# An antibody Fv against a Streptomyces SH3b domain-containing protein

The starting design is an antibody Fv modelled against an SH3b domain-containing protein from Streptomyces.

Target sequence: MRPALRNAVMTTTATAVLLGGLAAVATPASAVGSSACTRNDRNHSVWGPNLEWPNIRTGPGVAYKSKGHLDSAGEFWVECSAVNKHGNRWYYGKSLSSGSYGTKGWVAASWF

Starting design: VH: QVQLVQSGAEVKKPGSSVKVSCKASGGTSTKYELHWVRQAPGQGLEWMGEILTFDGDTDYNQRFKGRVTITADESTSTAYMELSSLRSEDTAVYYCARKESPFSSDVMTIWGQGTLVTVSS VL: DIVMTQTPLSLSVTPGQPASISCRSSQSLLDDKGDNYLHWYLQKPGQSPQLLIYEASNRASGVPDRFSGSGSGTDFTLKISRVEAEDVGVYYCMQSDARPFTFGQGTKLEIK

Structure prediction before any mutation:
Amino acid sequence: MRPALRNAVMTTTATAVLLGGLAAVATPASAVGSSACTRNDRNHSVWGPNLEWPNIRTGPGVAYKSKGHLDSAGEFWVECSAVNKHGNRWYYGKSLSSGSYGTKGWVAASWF
Amino acid sequence: QVQLVQSGAEVKKPGSSVKVSCKASGGTSTKYELHWVRQAPGQGLEWMGEILTFDGDTDYNQRFKGRVTITADESTSTAYMELSSLRSEDTAVYYCARKESPFSSDVMTIWGQGTLVTVSS
Amino acid sequence: DIVMTQTPLSLSVTPGQPASISCRSSQSLLDDKGDNYLHWYLQKPGQSPQLLIYEASNRASGVPDRFSGSGSGTDFTLKISRVEAEDVGVYYCMQSDARPFTFGQGTKLEIK
Repeated sequence: MRPALRNAVMTTTATAVLLGGLAAVATPASAVGSSACTRNDRNHSVWGPNLEWPNIRTGPGVAYKSKGHLDSAGEFWVECSAVNKHGNRWYYGKSLSSGSYGTKGWVAASWF
Repeated sequence: QVQLVQSGAEVKKPGSSVKVSCKASGGTSTKYELHWVRQAPGQGLEWMGEILTFDGDTDYNQRFKGRVTITADESTSTAYMELSSLRSEDTAVYYCARKESPFSSDVMTIWGQGTLVTVSS
Repeated sequence: DIVMTQTPLSLSVTPGQPASISCRSSQSLLDDKGDNYLHWYLQKPGQSPQLLIYEASNRASGVPDRFSGSGSGTDFTLKISRVEAEDVGVYYCMQSDARPFTFGQGTKLEIK
């Protein structure tokens, strides 16, 4: 067997590049659970800003559907986090805000 | 109360670019989600994309095929929308908009006054 | 992309009479919590759009109770129980269930 079969696998790399080049093609963002976390953030609370209602999203980015929001100055219980494709950190956890109490999801770490 | 004030009307030639600004004032926070929506003359509304103003996380409508770039400068409370490779069908009023109230996560309750961009030869 | 279809596209109403606008989506806007990601905006002549109804049936702050929204899944209705002169403009439905967000074509309401 020649290494040519392994070069054909590198043609698969070109397919992956085409898929990567199609990253601008809209596919609906699927919900992402805590298994996408890359850092355990030791469970703790953070509080959002006054007069803002940070989205709680189904994944780590604004492209993911919002499933609710924190209240103004709302409390979010952080469990873990990940860095998204834009290089931005998002916390996974649950809302302790009264309007969305118990809602689990992702909130941009930069809110805090 | 928060207000969004946009840059003035522009006249552009086909193939050029335009950059529209949107400055927030009257609020206490520089951290919010901002949308851009356009409206061609006599036509409906078209969502272009959004940005999280303080970390630059974005999402774009693929109809623009990478011609739109949304940015924000948190230090000046100003967001920008740049549309490149302009065509005559890009003639529209361009709005920035955001949520102020906890009605729905992706609704727009505060709108800028709109910026007319005219693309003509 | 989710296609939003409004009917009628134009409406001429005698003051004091009711009006009804239909919005149909090409796919369900209902989530697993029972929320519909369908919203109604009014654009009065020469003005920016303003939110009227969010999540199918909730009136935005300051919106008169003569405006009501109903429907679920793919079929939604905006009703005005008694049209007033200040209600003239173009009404748009918008979905926020999937990216890109999309609007209906608009329904122009006029007084006759």

Nothing here is measured: structures and binding effects alike are computational predictions. H: and L: mark the binder's heavy and light chains, each numbered sequentially, while target residues carry no prefix.

The heavy chain supplies most of the starting interface. CDR-H2 lies across Val62, Ser110 and Trp111, and CDR-H3 meets Glu52, Trp53 and His69. H:Glu33, H:Glu50 and H:Asp106 form salt bridges with Arg57, while L:Asp97 pairs with Lys65.

## 1. L:Leu30Val

The binder with L:Leu30Val is a predicted hit comparable to the start, which remains the working design. Neither leucine nor the shorter valine keeps contact with the target from this CDR-L1 position.

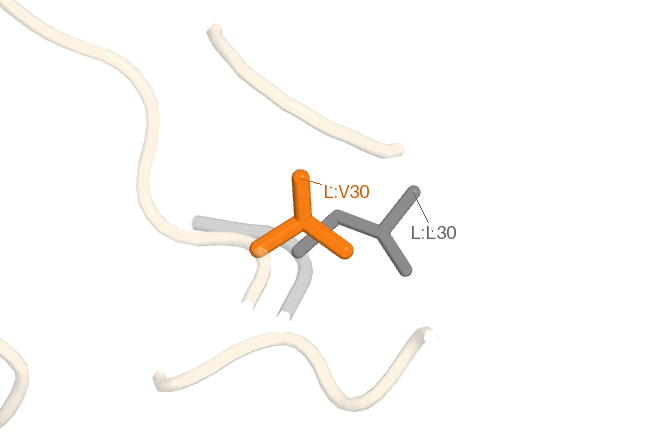
L:Leu30Val, with the old side chain gray and the new orange; target residues, blue in close-ups, are too distant to appear here. Only one of the repeated predictions is pictured each time, with dashes for its possible hydrogen bonds; the text counts only contacts that most of the models share.

## 2. L:Asp31Pro

The predicted consequence of L:Asp31Pro is weakened binding, so aspartate stays. It has no lasting target contact, and the mutant cannot be placed reliably. Proline restricts the backbone and may distort CDR-L1.

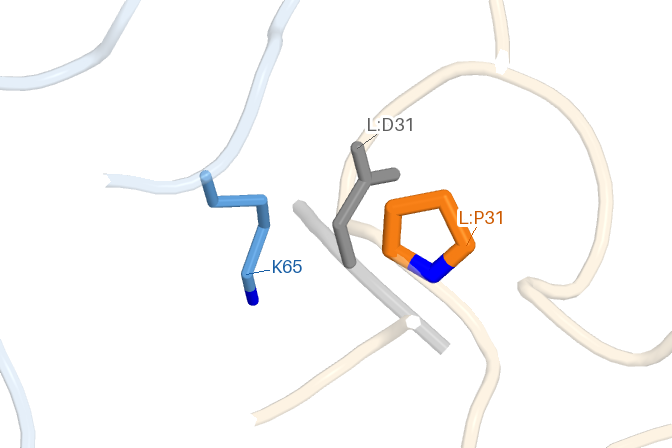
L:Asp31Pro near target Lys65.

## 3. H:Asp57Glu + L:Asp35Asn

With H:Asp57Glu + L:Asp35Asn, the binder is predicted to outperform the working design, and both mutations are kept. In CDR-H2, aspartate hydrogen-bonds to Asn84 and the Val62 backbone and rests against His86. Glutamate, one methylene longer, retains these contacts, touches Gly61 and adds hydrogen bonds to Asn88 and Trp90, although H:Asp55 loses its backbone bond to Asn88.

Longer reach plausibly helps, but the CDR-L1 mutation may contribute too, despite having no steady contact before or after.

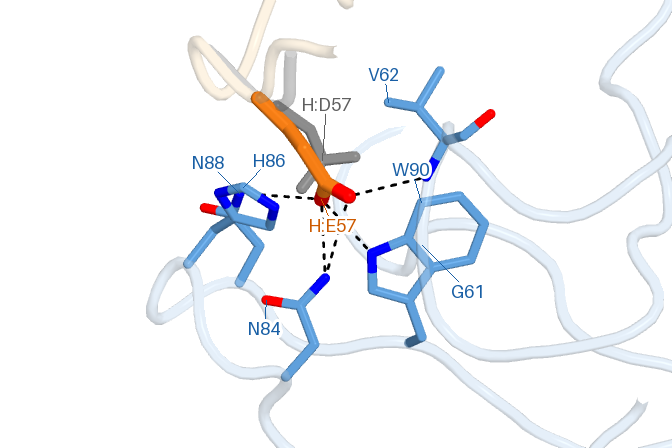
H:Asp57Glu among target Val62, Asn84, His86, Asn88 and Trp90, with the old binder laid onto the new pose.

## 4. H:Pro102Tyr + L:Phe101Pro

H:Pro102Tyr + L:Phe101Pro gives a far weaker predicted hit than the working design and is dropped. H:Pro102 in CDR-H3 sits against Trp53 and His69, whereas L:Phe101 in CDR-L3 has no persistent target partner. The mutant's placement is uncertain; tyrosine might crowd the target's rings, or the new proline might bend CDR-L3.

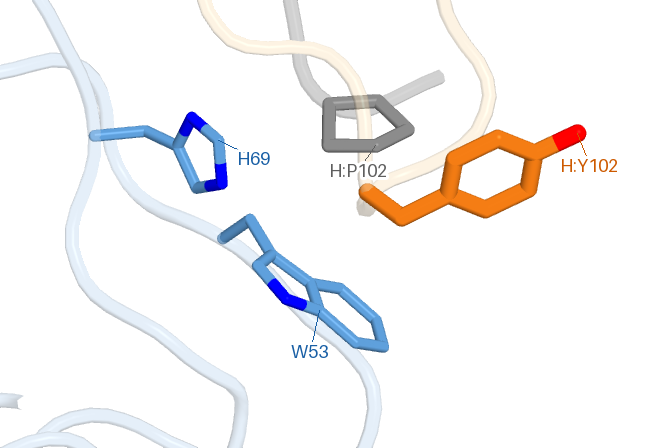
H:Pro102Tyr beside target Trp53 and His69.

## 5. H:Pro102Gly + L:Arg99Leu

The computed consequence of H:Pro102Gly + L:Arg99Leu is greatly weakened binding, and the pair is discarded. Glycine removes the ring that meets Trp53 and His69. In CDR-L3, leucine removes a positive charge near Arg57, but cannot make arginine's hydrogen bond to the Val62 backbone. No dependable pose emerges, and the two effects cannot be separated here.

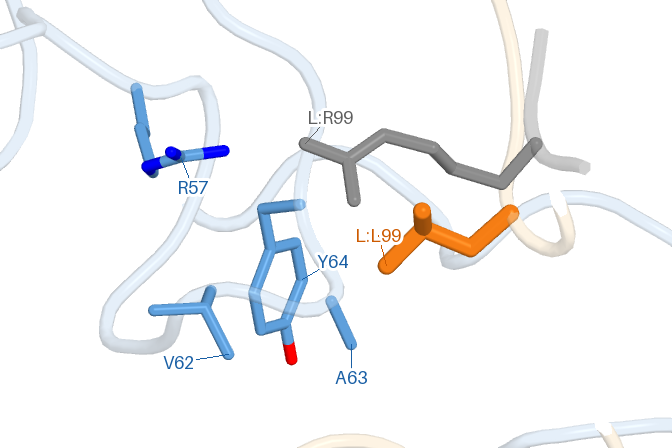
L:Arg99Leu with target Arg57, Val62, Ala63 and Tyr64.

## 6. H:Phe54His + H:Pro102Gly

Carrying H:Phe54His + H:Pro102Gly, the binder outperforms the working design in prediction and replaces it. In CDR-H2, phenylalanine lies against Ala108, Ser110 and Trp111. The smaller, polar histidine gives up Ala108 but adds a hydrogen bond to Ser110. H:Asp55 also gains a bond to that serine, while H:Lys31 loses one to its backbone.

Glycine only grazes Trp53 and His69. Its share of the gain is unknown, but its acceptance here suggests that L:Arg99Leu is the liability in design 5.

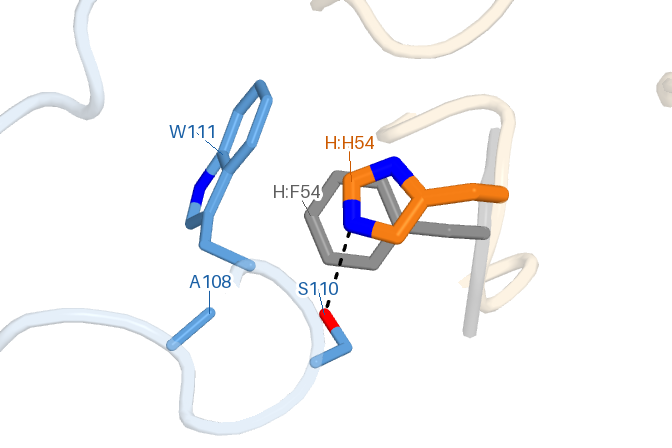
H:Phe54His with target Ala108, Ser110 and Trp111.

## 7. H:His54Phe + H:Ser104Leu

The binder with H:His54Phe + H:Ser104Leu is a much weaker predicted hit, lacks a trustworthy pose and is set aside. Phenylalanine cannot supply histidine's hydrogen bond to Ser110. In CDR-H3, H:Ser104 bonds to Ser66 through its own backbone, a close approach that a bulky leucine might obstruct. Either mutation could be responsible.

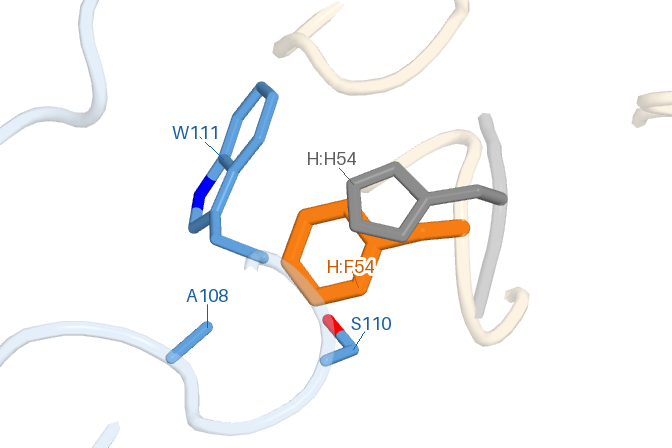
H:His54Phe near target Ala108, Ser110 and Trp111, with the variant laid onto the earlier pose.

## 8. H:Thr28Asp + H:Gly102Ala

H:Thr28Asp + H:Gly102Ala results in weakened predicted binding, and neither mutation is kept. Threonine in CDR-H1 leans on Leu51, whereas aspartate merely brushes Leu51 and Trp53. Alanine restores packing against Trp53 and bonds to His69 through its backbone, but H:Ser29 leaves Glu52 and H:Lys99 loses its hydrogen bond to Asn55. These losses, or a carboxylate beside nonpolar Leu51, may outweigh the gains.

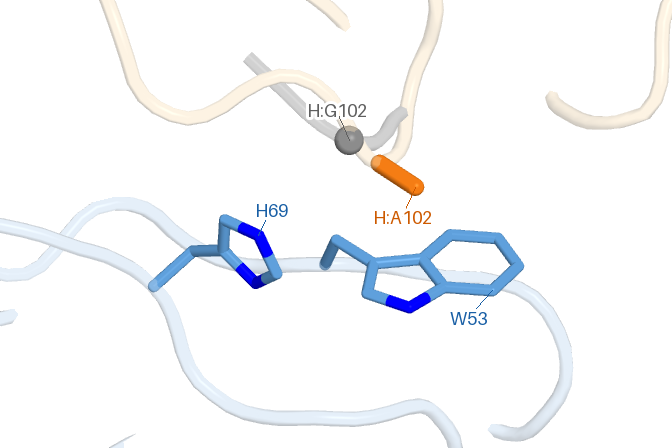
H:Gly102Ala beside target Trp53 and His69.

## 9. H:His54Tyr

With H:His54Tyr, the binder is expected to underperform the working design by a wide margin, so histidine stays. The mutant has no reliable placement. Tyrosine can also hydrogen-bond, but is probably too long to reproduce histidine's fit against Ser110 and Trp111.

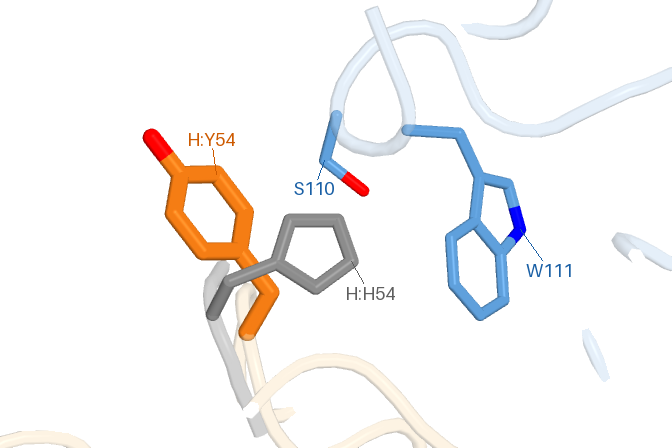
H:His54Tyr with target Ser110 and Trp111.

## 10. H:Lys31Ser + H:Ser101His

H:Lys31Ser + H:Ser101His yields a far weaker computed hit and is not retained. Serine in CDR-H1 still touches Trp111, as lysine does. Histidine in CDR-H3 stays against Trp53 but lacks the hydrogen bond from H:Ser101 to that residue's backbone. H:His54 also loses its Ser110 bond and Trp111 contact, so the cost may be spread over both patches.

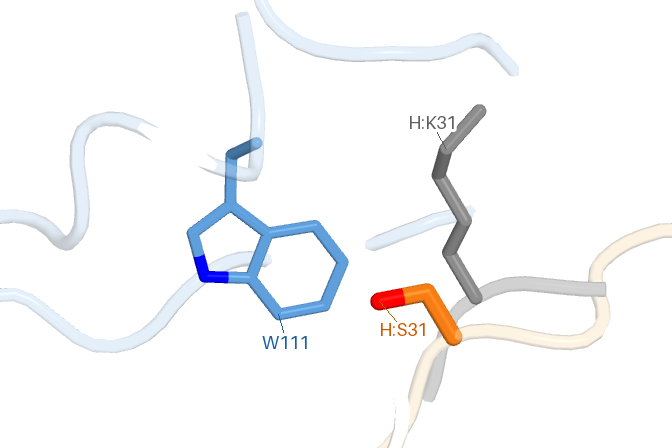
H:Lys31Ser beside target Trp111.

## 11. H:Asp55Ile + H:Arg98Lys

The modelled consequence of H:Asp55Ile + H:Arg98Lys is strengthened binding, and both enter the working design. In CDR-H2, aspartate's hydrogen bond to Ser110 gives way to isoleucine's packing against Asn88. In CDR-H3, lysine preserves arginine's salt bridge to Glu52, and H:Tyr32 replaces H:Ser29 against that glutamate. Either rearrangement could account for the gain.

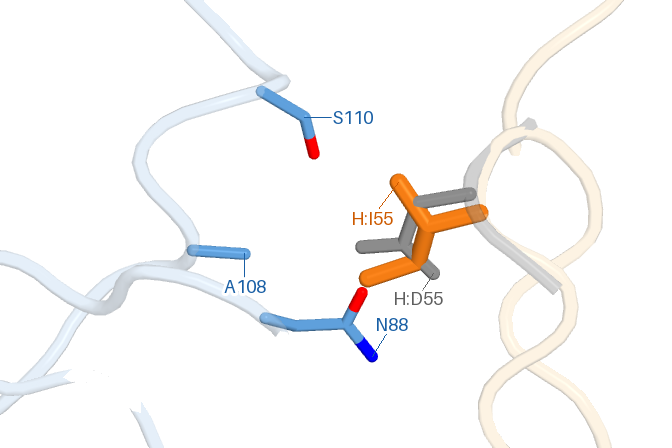
H:Asp55Ile with target Asn88, Ala108 and Ser110.

## 12. L:Leu30Val + L:Lys33Glu

With L:Leu30Val + L:Lys33Glu, the binder is predicted to surpass the working design, and both are carried forward. Neither CDR-L1 position holds a target contact before or after; the starting bond from L:Lys33 to the Lys67 backbone has already gone. Since valine alone makes little difference in design 1, the charge reversal is the likelier cause, perhaps through longer-range attraction to Lys65 and Lys67.

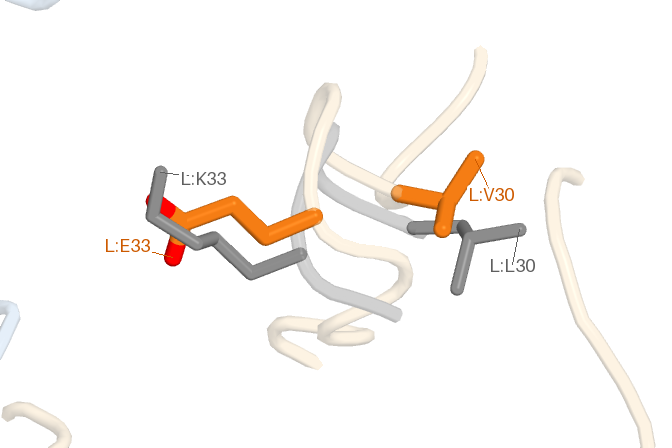
L:Leu30Val + L:Lys33Glu, with no target residue close enough to draw.

## 13. H:Lys98Arg

The binder with H:Lys98Arg is a weaker predicted hit, so lysine remains. Both side chains form the salt bridge to Glu52, but with arginine H:Tyr32 no longer rests on that residue. This lone reversal supports a role for lysine in design 11, possibly because its smaller charged group leaves room for the tyrosine.

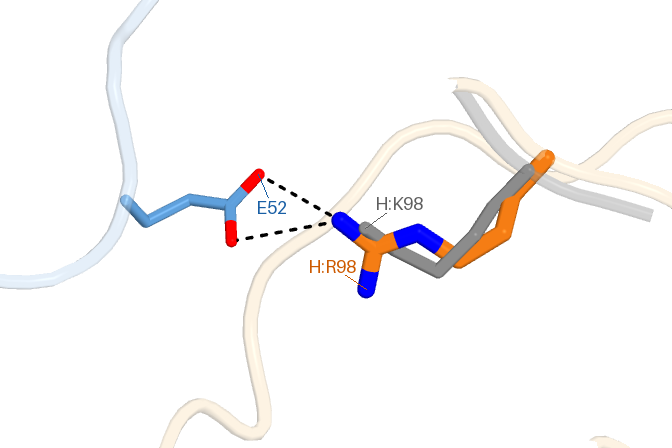
H:Lys98Arg beside target Glu52.

## 14. H:Lys31Leu + H:Ser101Tyr

H:Lys31Leu + H:Ser101Tyr leads to sharply weakened predicted binding and is rejected. Leucine loses lysine's contact with Trp111, and tyrosine touches Trp53 without serine's bond to its backbone. The pose shifts: H:Tyr32 leaves Glu52 to hydrogen-bond with Trp53 and Asn55, and the H:Lys98 salt bridge breaks. As in design 10, a ring may fit poorly in place of H:Ser101, but both designs also replace H:Lys31.

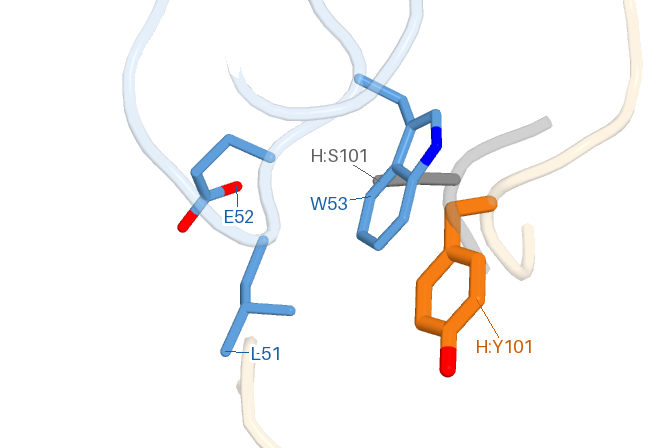
H:Ser101Tyr with target Leu51, Glu52 and Trp53.

## 15. L:Phe101Leu

With L:Phe101Leu, the binder is computed to outperform the working design, and leucine is adopted. Neither side chain steadily touches the target, yet H:Ser104 gains packing against Gly68. A smaller residue in CDR-L3 may let the neighbouring CDR-H3 settle closer.

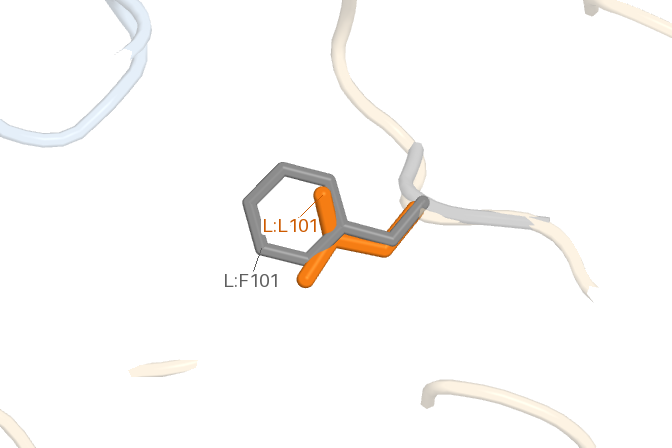
L:Phe101Leu, with the old binder laid onto the new pose and no target residue near enough to draw.

## What the target asks of a binder

Design 15 is the best overall, with a confidently modelled interface and far better predicted binding than the start.

Final design: VH: QVQLVQSGAEVKKPGSSVKVSCKASGGTSTKYELHWVRQAPGQGLEWMGEILTHIGETDYNQRFKGRVTITADESTSTAYMELSSLRSEDTAVYYCAKKESGFSSDVMTIWGQGTLVTVSS VL: DIVMTQTPLSLSVTPGQPASISCRSSQSLVDDEGNNYLHWYLQKPGQSPQLLIYEASNRASGVPDRFSGSGSGTDFTLKISRVEAEDVGVYYCMQSDARPLTFGQGTKLEIK

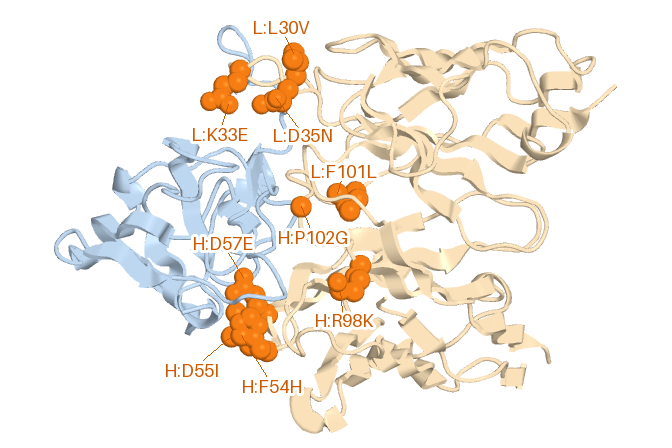
The whole final complex, with the target pale blue, the binder pale orange and side chains that differ from the start as orange spheres.

In CDR-H2, the predictions favor a long acidic side chain, H:Glu57, reaching Asn84, Asn88 and Trp90, and a compact polar ring, H:His54, at Ser110 and Trp111. Nonpolar H:Leu52 and H:Ile55 pack alongside. Complementary charges span the site: H:Lys98 meets Glu52, H:Glu33 and H:Asp106 meet Arg57, and L:Asp97 meets Lys65.

Small residues appear to suit CDR-H3, where H:Ser101, H:Gly102 and H:Ser104 hydrogen-bond along Trp53, His69, Ser66 and Gly68. Away from direct contact, the predictions favor L:Leu101 and probably L:Glu33.

They disfavor tyrosine at H:54, arginine at H:98 and proline at L:31. Paired mutations argue, less certainly, against bulky side chains at H:101, H:102 and H:104, and against replacing H:Lys31 or L:Arg99.